A binder at this site has to cover hydrophobic side chains, offer hydrogen bonds to an exposed strand backbone, and tolerate a cluster of acidic residues close by. The target was the putative pre-16S rRNA nuclease of Aquaeolei's genus Arhodomonas (Arhodomonas aquaeolei), and the binder was a nanobody. All structures were computed, and each swap's effect was read from the modelled interface rather than measured.

Target sequence: MPERAREGHYLGFDFGLARIGVAVGEPITGGARGVTTLQAQQGAPDWDEVAALIEHWRPLALVVGIPPQHADGTESPVARASDRFARRLAGRFALPVHRTGEAMTSQAARQRLHAIGRPARGRRDKHRIDSTAAAVILEHWFAEGGTA

Starting nanobody: QVQLVESGGGLVQAGGSLRLSCAVSGRTDSVHAVGWFRQAPGKEREFVATIDWRDGSTLYADSVKGRFTISRDTAKNMVFLQMNSLKIEDTALYYCAVRRTPLFELTVKESEYNYWGQGTQVTVSS

Folding the sequences together gives this model.
Amino acid sequence: MPERAREGHYLGFDFGLARIGVAVGEPITGGARGVTTLQAQQGAPDWDEVAALIEHWRPLALVVGIPPQHADGTESPVARASDRFARRLAGRFALPVHRTGEAMTSQAARQRLHAIGRPARGRRDKHRIDSTAAAVILEHWFAEGGTA
Amino acid sequence: QVQLVESGGGLVQAGGSLRLSCAVSGRTDSVHAVGWFRQAPGKEREFVATIDWRDGSTLYADSVKGRFTISRDTAKNMVFLQMNSLKIEDTALYYCAVRRTPLFELTVKESEYNYWGQGTQVTVSS
Repeated sequence: MPERAREGHYLGFDFGLARIGVAVGEPITGGARGVTTLQAQQGAPDWDEVAALIEHWRPLALVVGIPPQHADGTESPVARASDRFARRLAGRFALPVHRTGEAMTSQAARQRLHAIGRPARGRRDKHRIDSTAAAVILEHWFAEGGTA
Repeated sequence: QVQLVESGGGLVQAGGSLRLSCAVSGRTDSVHAVGWFRQAPGKEREFVATIDWRDGSTLYADSVKGRFTISRDTAKNMVFLQMNSLKIEDTALYYCAVRRTPLFELTVKESEYNYWGQGTQVTVSS
């Protein structure tokens, strides 16, 4: 049977040690948008806030961007922390959690914000960059056939 | 768990002013927006105003814009609704409500507010 995108919401995450960008999207449109940025302490968010987002959107699956490894192929501390974050999501919420490799998502987010007339400037705009990066992650996953 | 207690309601003449207060207690570290809703007898509850807890941005119903002001005191976990130029049609039970979902966008939908107070009555007489 063909595996088509199930209609519904998906949440994407742009993991960082201090902040985690969050986006929502639907595979049928192939589009996503940033919805918030979570504060994190060494990669640990307030898990009650994550639960509230999951309750609000009731996503079918979650998608986490994994930053690139060190040049020598060893796992960077941020990449290790992002993988741990993905494992914590899977263990806490009983939802499928997908990983996708994301290089230069911050630059892509800035270009996307510029293209819609919202160039990133200052501190508040860093939160928009993070959440837009999460949207780019999710749209990339949809475009590469990330169907449930 | 979040608890909300409204105060400051009462009887006021049309054209007058009244200030409502909402004390927020419990798990206040996860409050993301606080809103005011109202329900007149025989009518559905309707949105009045909301404020983003972190950046203070606000959103108002068209019927109160220019007359009502929502504000917050994050140090005291208080939200206020200053109501000026009151009209008879502002008569209602006013509810304070909290949204815990961490969303950038403010919303008028009561279904997105998780915890509710008991309400305080505002009665505007001619």

Numbering runs sequentially along each chain, with no antibody scheme. At the start, binder CDR3 residues 101–104 lay against the target's Val35–Leu38 strand and neighbouring helices. Binder Arg27 paired with target Asp48, while binder His32 and Arg54 engaged target Glu49. Each variant was built on the best design so far, called the parent sequence.

## Variant 1

Leu103→Phe with Phe104→Gln came out far behind in the prediction. In the parent sequence, binder Leu103 rested on target His56, and binder Phe104 touched target Val35, Thr36, His127 and Ser131. The variant had no reliable placement, so either crowding at 103 or losing the ring at 104 could be responsible.

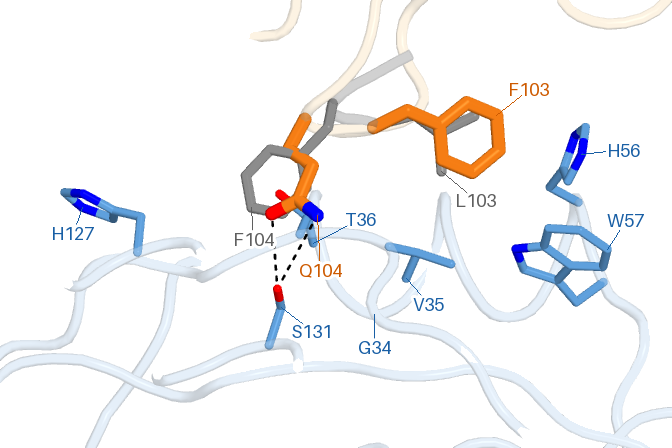
Leu103→Phe and Phe104→Gln near target Val35, His56 and His127, with old side chains gray, new ones orange and target residues blue. These views use one predicted model apiece and draw its polar contacts as dashes; the description keeps to bonds found in a majority of the models.

## Variant 2

Thr101→Val with Val108→Arg was predicted to boost binding, and both swaps were kept. Binder Val101 retained threonine's contacts with target Leu53 and His56 and added target Ala52. Trading a hydroxyl for a methyl plausibly suited this nonpolar patch. Binder position 108 made no lasting contact either way, though its contribution cannot be excluded.

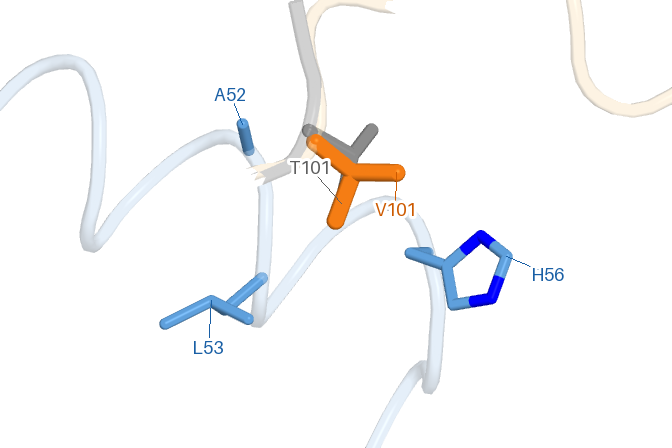
Thr101→Val beside target Ala52, Leu53 and His56.

## Variant 3

Asp55→Asn with Phe104→Asn sharply diminished predicted binding. The swaps removed the charge that paired with target Arg124 and the ring that lay between the target's strand and His127. No dependable complex emerged to show which loss mattered more.

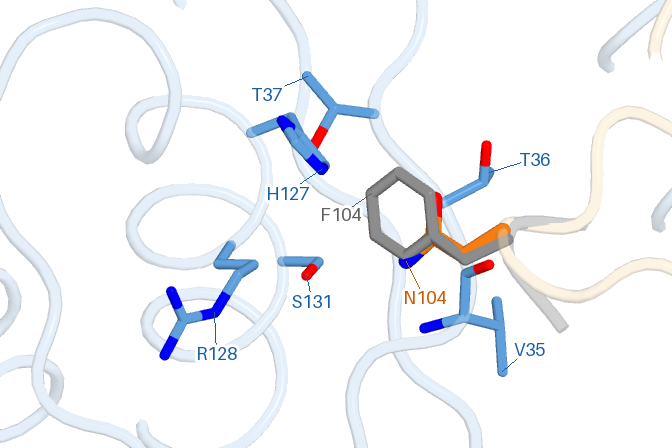
Phe104→Asn near target Val35, Thr36, His127 and Ser131.

## Variant 4

His32→Tyr with Glu112→Leu fell far behind the parent sequence in the prediction. Binder His32 had hydrogen-bonded to target Glu49, and binder Glu112 had leaned on target His56. With both altered and the docking uncertain, neither could be singled out.

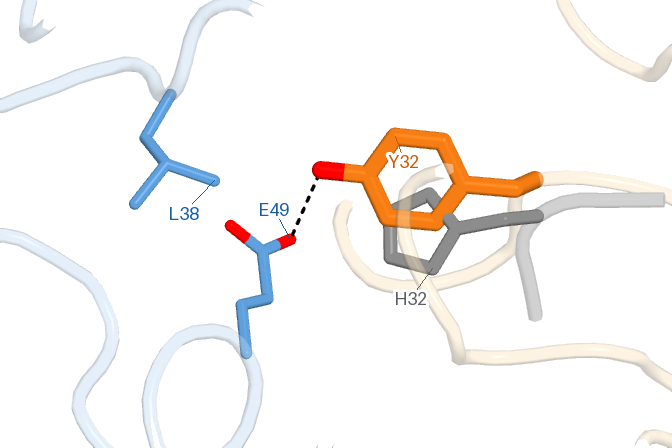
His32→Tyr beside target Leu38 and Glu49.

## Variant 5

Asp55→Leu with Phe104→Gly was predicted to weaken binding greatly. Leucine cannot form a salt bridge with target Arg124, and glycine offers no side chain to replace the ring's packing. Either loss might explain why the nanobody found no convincing position.

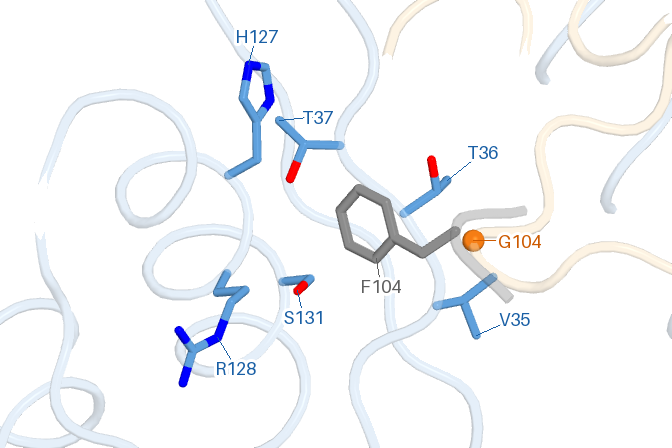
Phe104→Gly near target Val35, Thr36, His127 and Ser131.

## Variant 6

Glu105→Lys alone put the design far behind in the prediction. Binder Glu105 had no persistent partner in this parent sequence, and the variant could not be placed reliably, so contacts do not explain the result. Repulsion from nearby target Arg118 and Arg128 is one possibility.

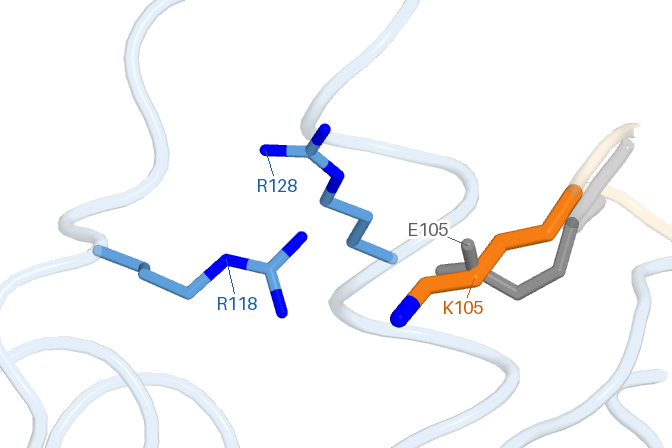
Glu105→Lys with target Arg118 and Arg128.

## Variant 7

Leu103→Ile with Phe104→Ser diminished predicted binding. Binder Ile103 still touched target Val35 and His56 and gained target Trp57. Binder Ser104 preserved the backbone hydrogen bond to target Val35 but lost all of the ring's packing, which suggests that the backbone bond was only part of this position's value.

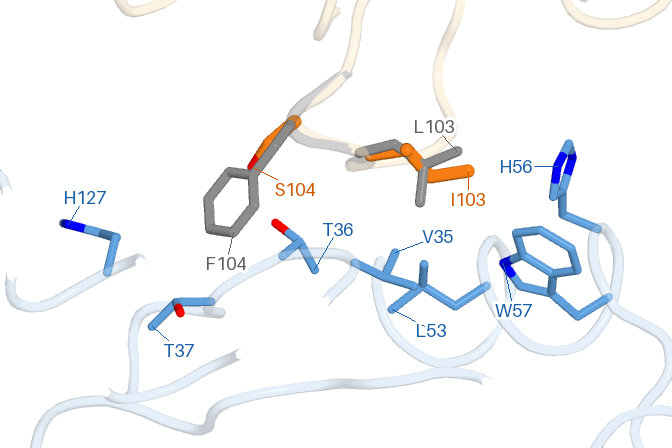
Leu103→Ile and Phe104→Ser among target Val35, His56, Trp57 and His127.

## Variant 8

Val101→Ile with Pro102→Ser trailed by a wide margin in the prediction. Binder Pro102 had made a backbone hydrogen bond to target Thr36 and nestled against target Leu38, Glu49 and Leu53. The new arrangement was uncertain, but serine may have loosened the loop, or isoleucine may have crowded the target helix.

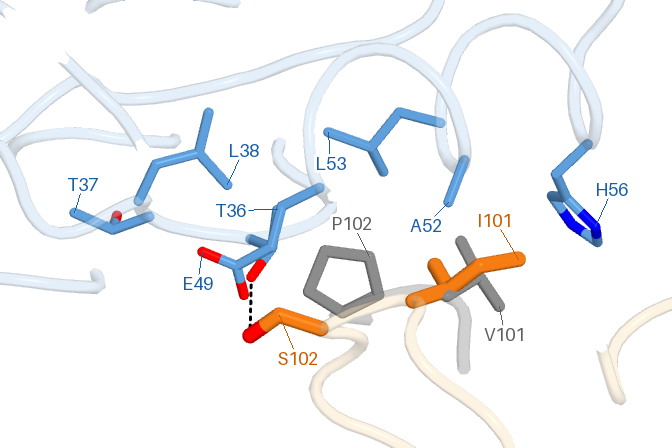
Val101→Ile and Pro102→Ser near target Thr36, Leu38, Leu53 and His56.

## Variant 9

Asp55→Pro with Ser57→Gly came out behind in the prediction. The salt bridge to target Arg124 disappeared, while binder position 57 had no regular partner before or after. The lost charge pair is a reasonable explanation, although proline and glycine could also have reshaped CDR2.

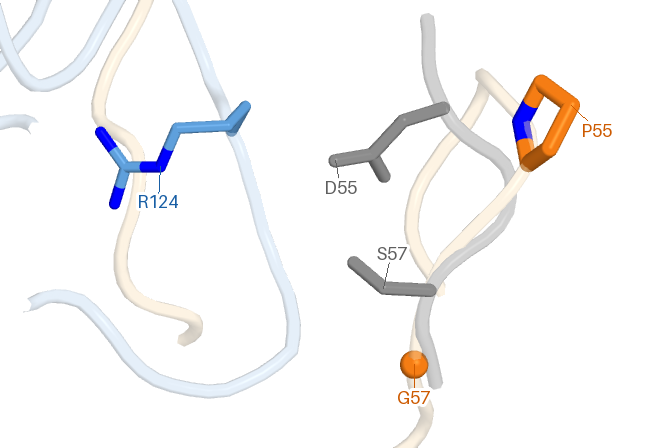
Asp55→Pro and Ser57→Gly with target Arg124.

## Variant 10

Pro102→Trp by itself caused a large drop in predicted binding. Proline had fitted between the target's strand and helix, whereas tryptophan gave no trustworthy complex. The indole was probably too big for that space, and proline's backbone restraint was gone too.

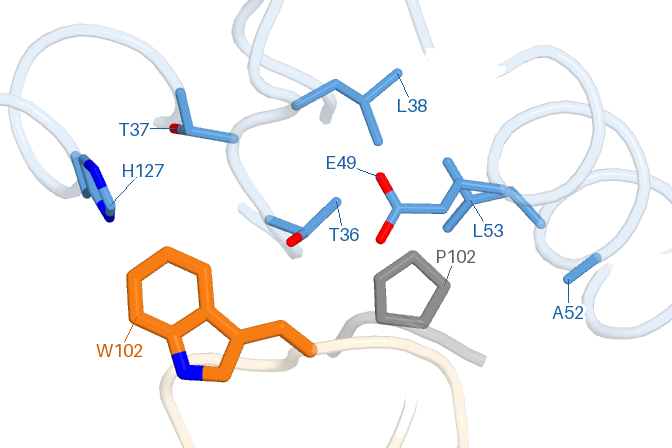
Pro102→Trp among target Thr36, Leu38, Glu49 and Leu53.

## Variant 11

With Leu103→Ala and Phe104→Val, the design landed far behind in the prediction. Both side chains shrank where they had covered target Val35, His56 and His127, and no clear docking remained. Hydrophobic character without the original size was apparently insufficient for this pair.

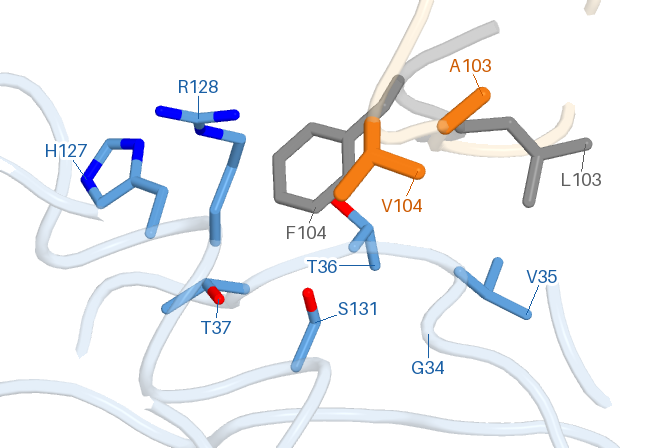
Leu103→Ala and Phe104→Val near target Val35, Thr36 and His127.

## Variant 12

Asp52→Asn came out ahead in the prediction and joined the parent sequence. Neither side chain held a contact with the target, so there is no direct explanation. Removing a negative charge may have helped near an acidic surface, or may have settled CDR2.

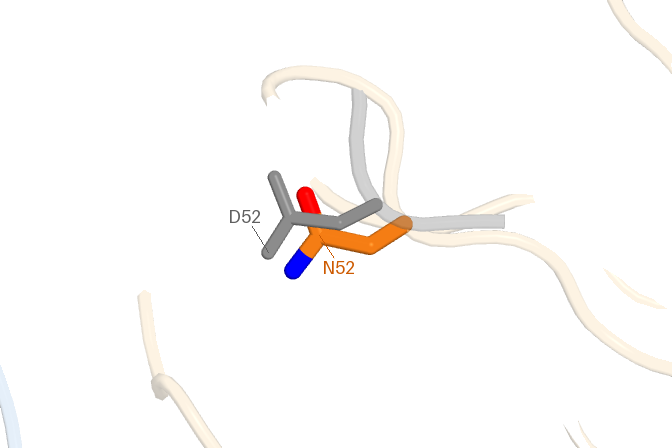
Asp52→Asn, with no target residue close enough to draw.

## Variant 13

Arg54→Asn with Leu103→Ile was predicted to diminish binding severely. The salt bridge from binder position 54 to target Glu49 vanished, and binder Ile103 left target Val35 for Leu53 and Trp57 while keeping His56. Binder Val101 also lost target Ala52, and binder Phe104 lost target Ser131. The missing charge pair and a shifted CDR3 may both have contributed.

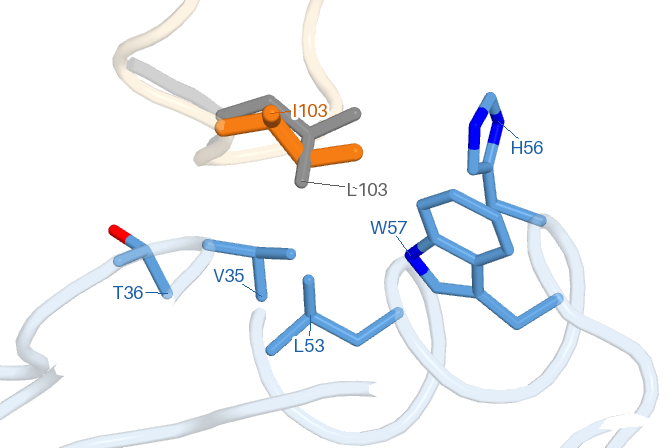
Leu103→Ile near target Val35, Leu53, His56 and Trp57.

## Variant 14

Pro102→Glu finished far behind in the prediction. Proline had sat against target Glu49 and Leu53, and the variant lacked a credible bound position. A carboxylate would probably be unwelcome there, but the poor results with serine and tryptophan point more broadly to a need for proline's compact, rigid shape.

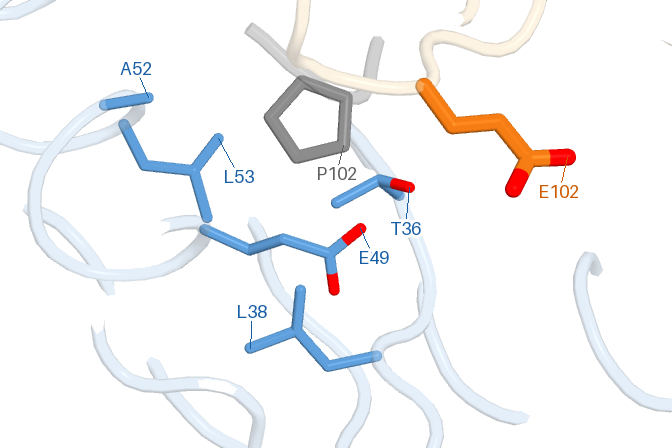
Pro102→Glu beside target Thr36, Glu49 and Leu53.

## Variant 15

Asp29→Ser with Asn114→Asp boosted predicted binding, and both were carried forward. Binder Asp29 had been close to the like-charged target Asp46, and serine removed that pairing without adding a contact. Relief of repulsion is plausible, although binder position 114, which had no stable contact in either form, changed as well.

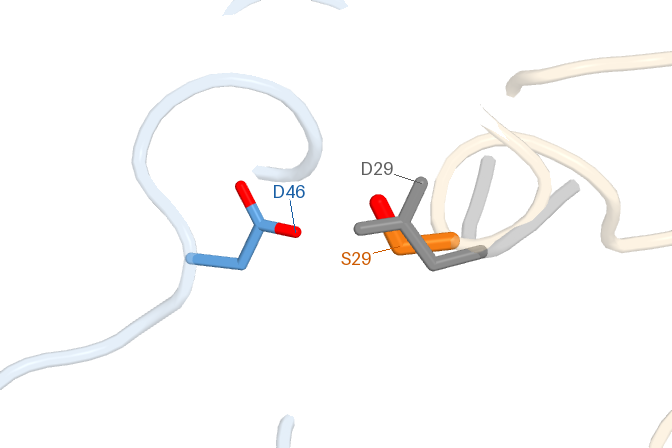
Asp29→Ser with target Asp46.

## Variant 16

Ser29→Phe lost ground to the new parent sequence in the prediction. Serine had made no lasting contact, and the ring only grazed target Asp46 and Asp48. A large hydrophobic group presumably gained little beside two carboxylates.

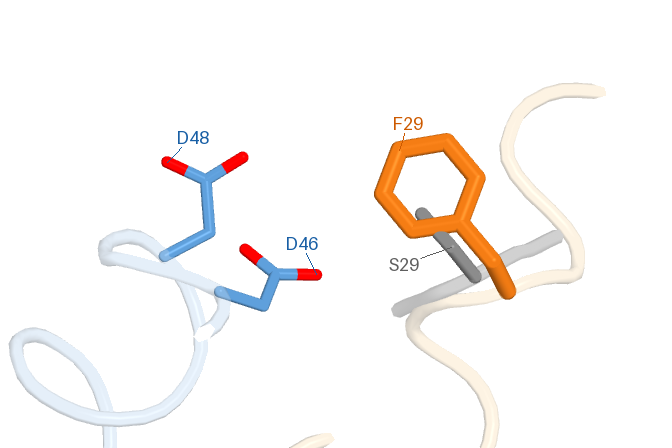
Ser29→Phe near target Asp46 and Asp48.

## Variant 17

His32→Tyr with Ala33→Glu was predicted to reduce binding. Tyrosine kept both the hydrogen bond and the packing with target Glu49, and binder position 33 stayed without a regular partner, so the contacts leave the loss unexplained. Tyrosine's bulk or the added negative charge could have played a part.

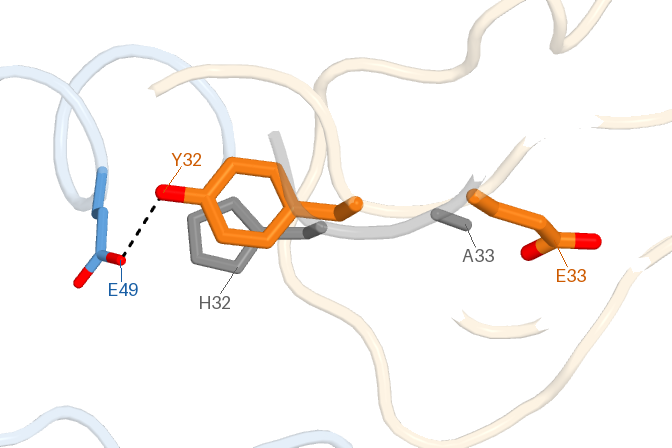
His32→Tyr and Ala33→Glu beside target Glu49.

## The resulting design

The best design was variant 15, carrying Asp29→Ser, Asp52→Asn, Thr101→Val, Val108→Arg and Asn114→Asp. It came out far ahead of the start in the prediction, with moderate confidence in its modelled interface.

Final nanobody: QVQLVESGGGLVQAGGSLRLSCAVSGRTSSVHAVGWFRQAPGKEREFVATINWRDGSTLYADSVKGRFTISRDTAKNMVFLQMNSLKIEDTALYYCAVRRVPLFELTRKESEYDYWGQGTQVTVSS

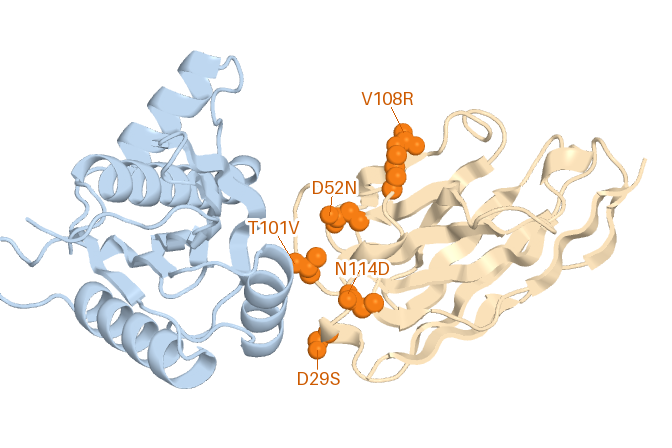
The final complex, with the target pale blue, the binder pale orange and side chains that differ from the start as orange spheres.

The predictions favored a hydrophobic core in the binder's CDR3: a compact valine at 101 against the target helix, proline at 102, leucine at 103 and a large aromatic ring at 104. Backbone hydrogen bonds tied this segment to target Val35 and Thr36. The evidence was most direct for binder Pro102, since positions 101, 103 and 104 were never changed alone.

Around that core, they favored complementary polar groups. Binder Arg27, Arg54 and Arg100 paired with target Asp48, Glu49 and Glu55, respectively. Binder His32 hydrogen-bonded to target Glu49, and binder Glu105 paired with target Arg33 in the final model. Small neutral polar residues suited binder positions 29 and 52. The binder changes to avoid, on these predictions, were replacing Pro102, shrinking Phe104, reversing the charge at 105, giving up salt bridges, and putting an acid or a bulky ring next to target Asp46.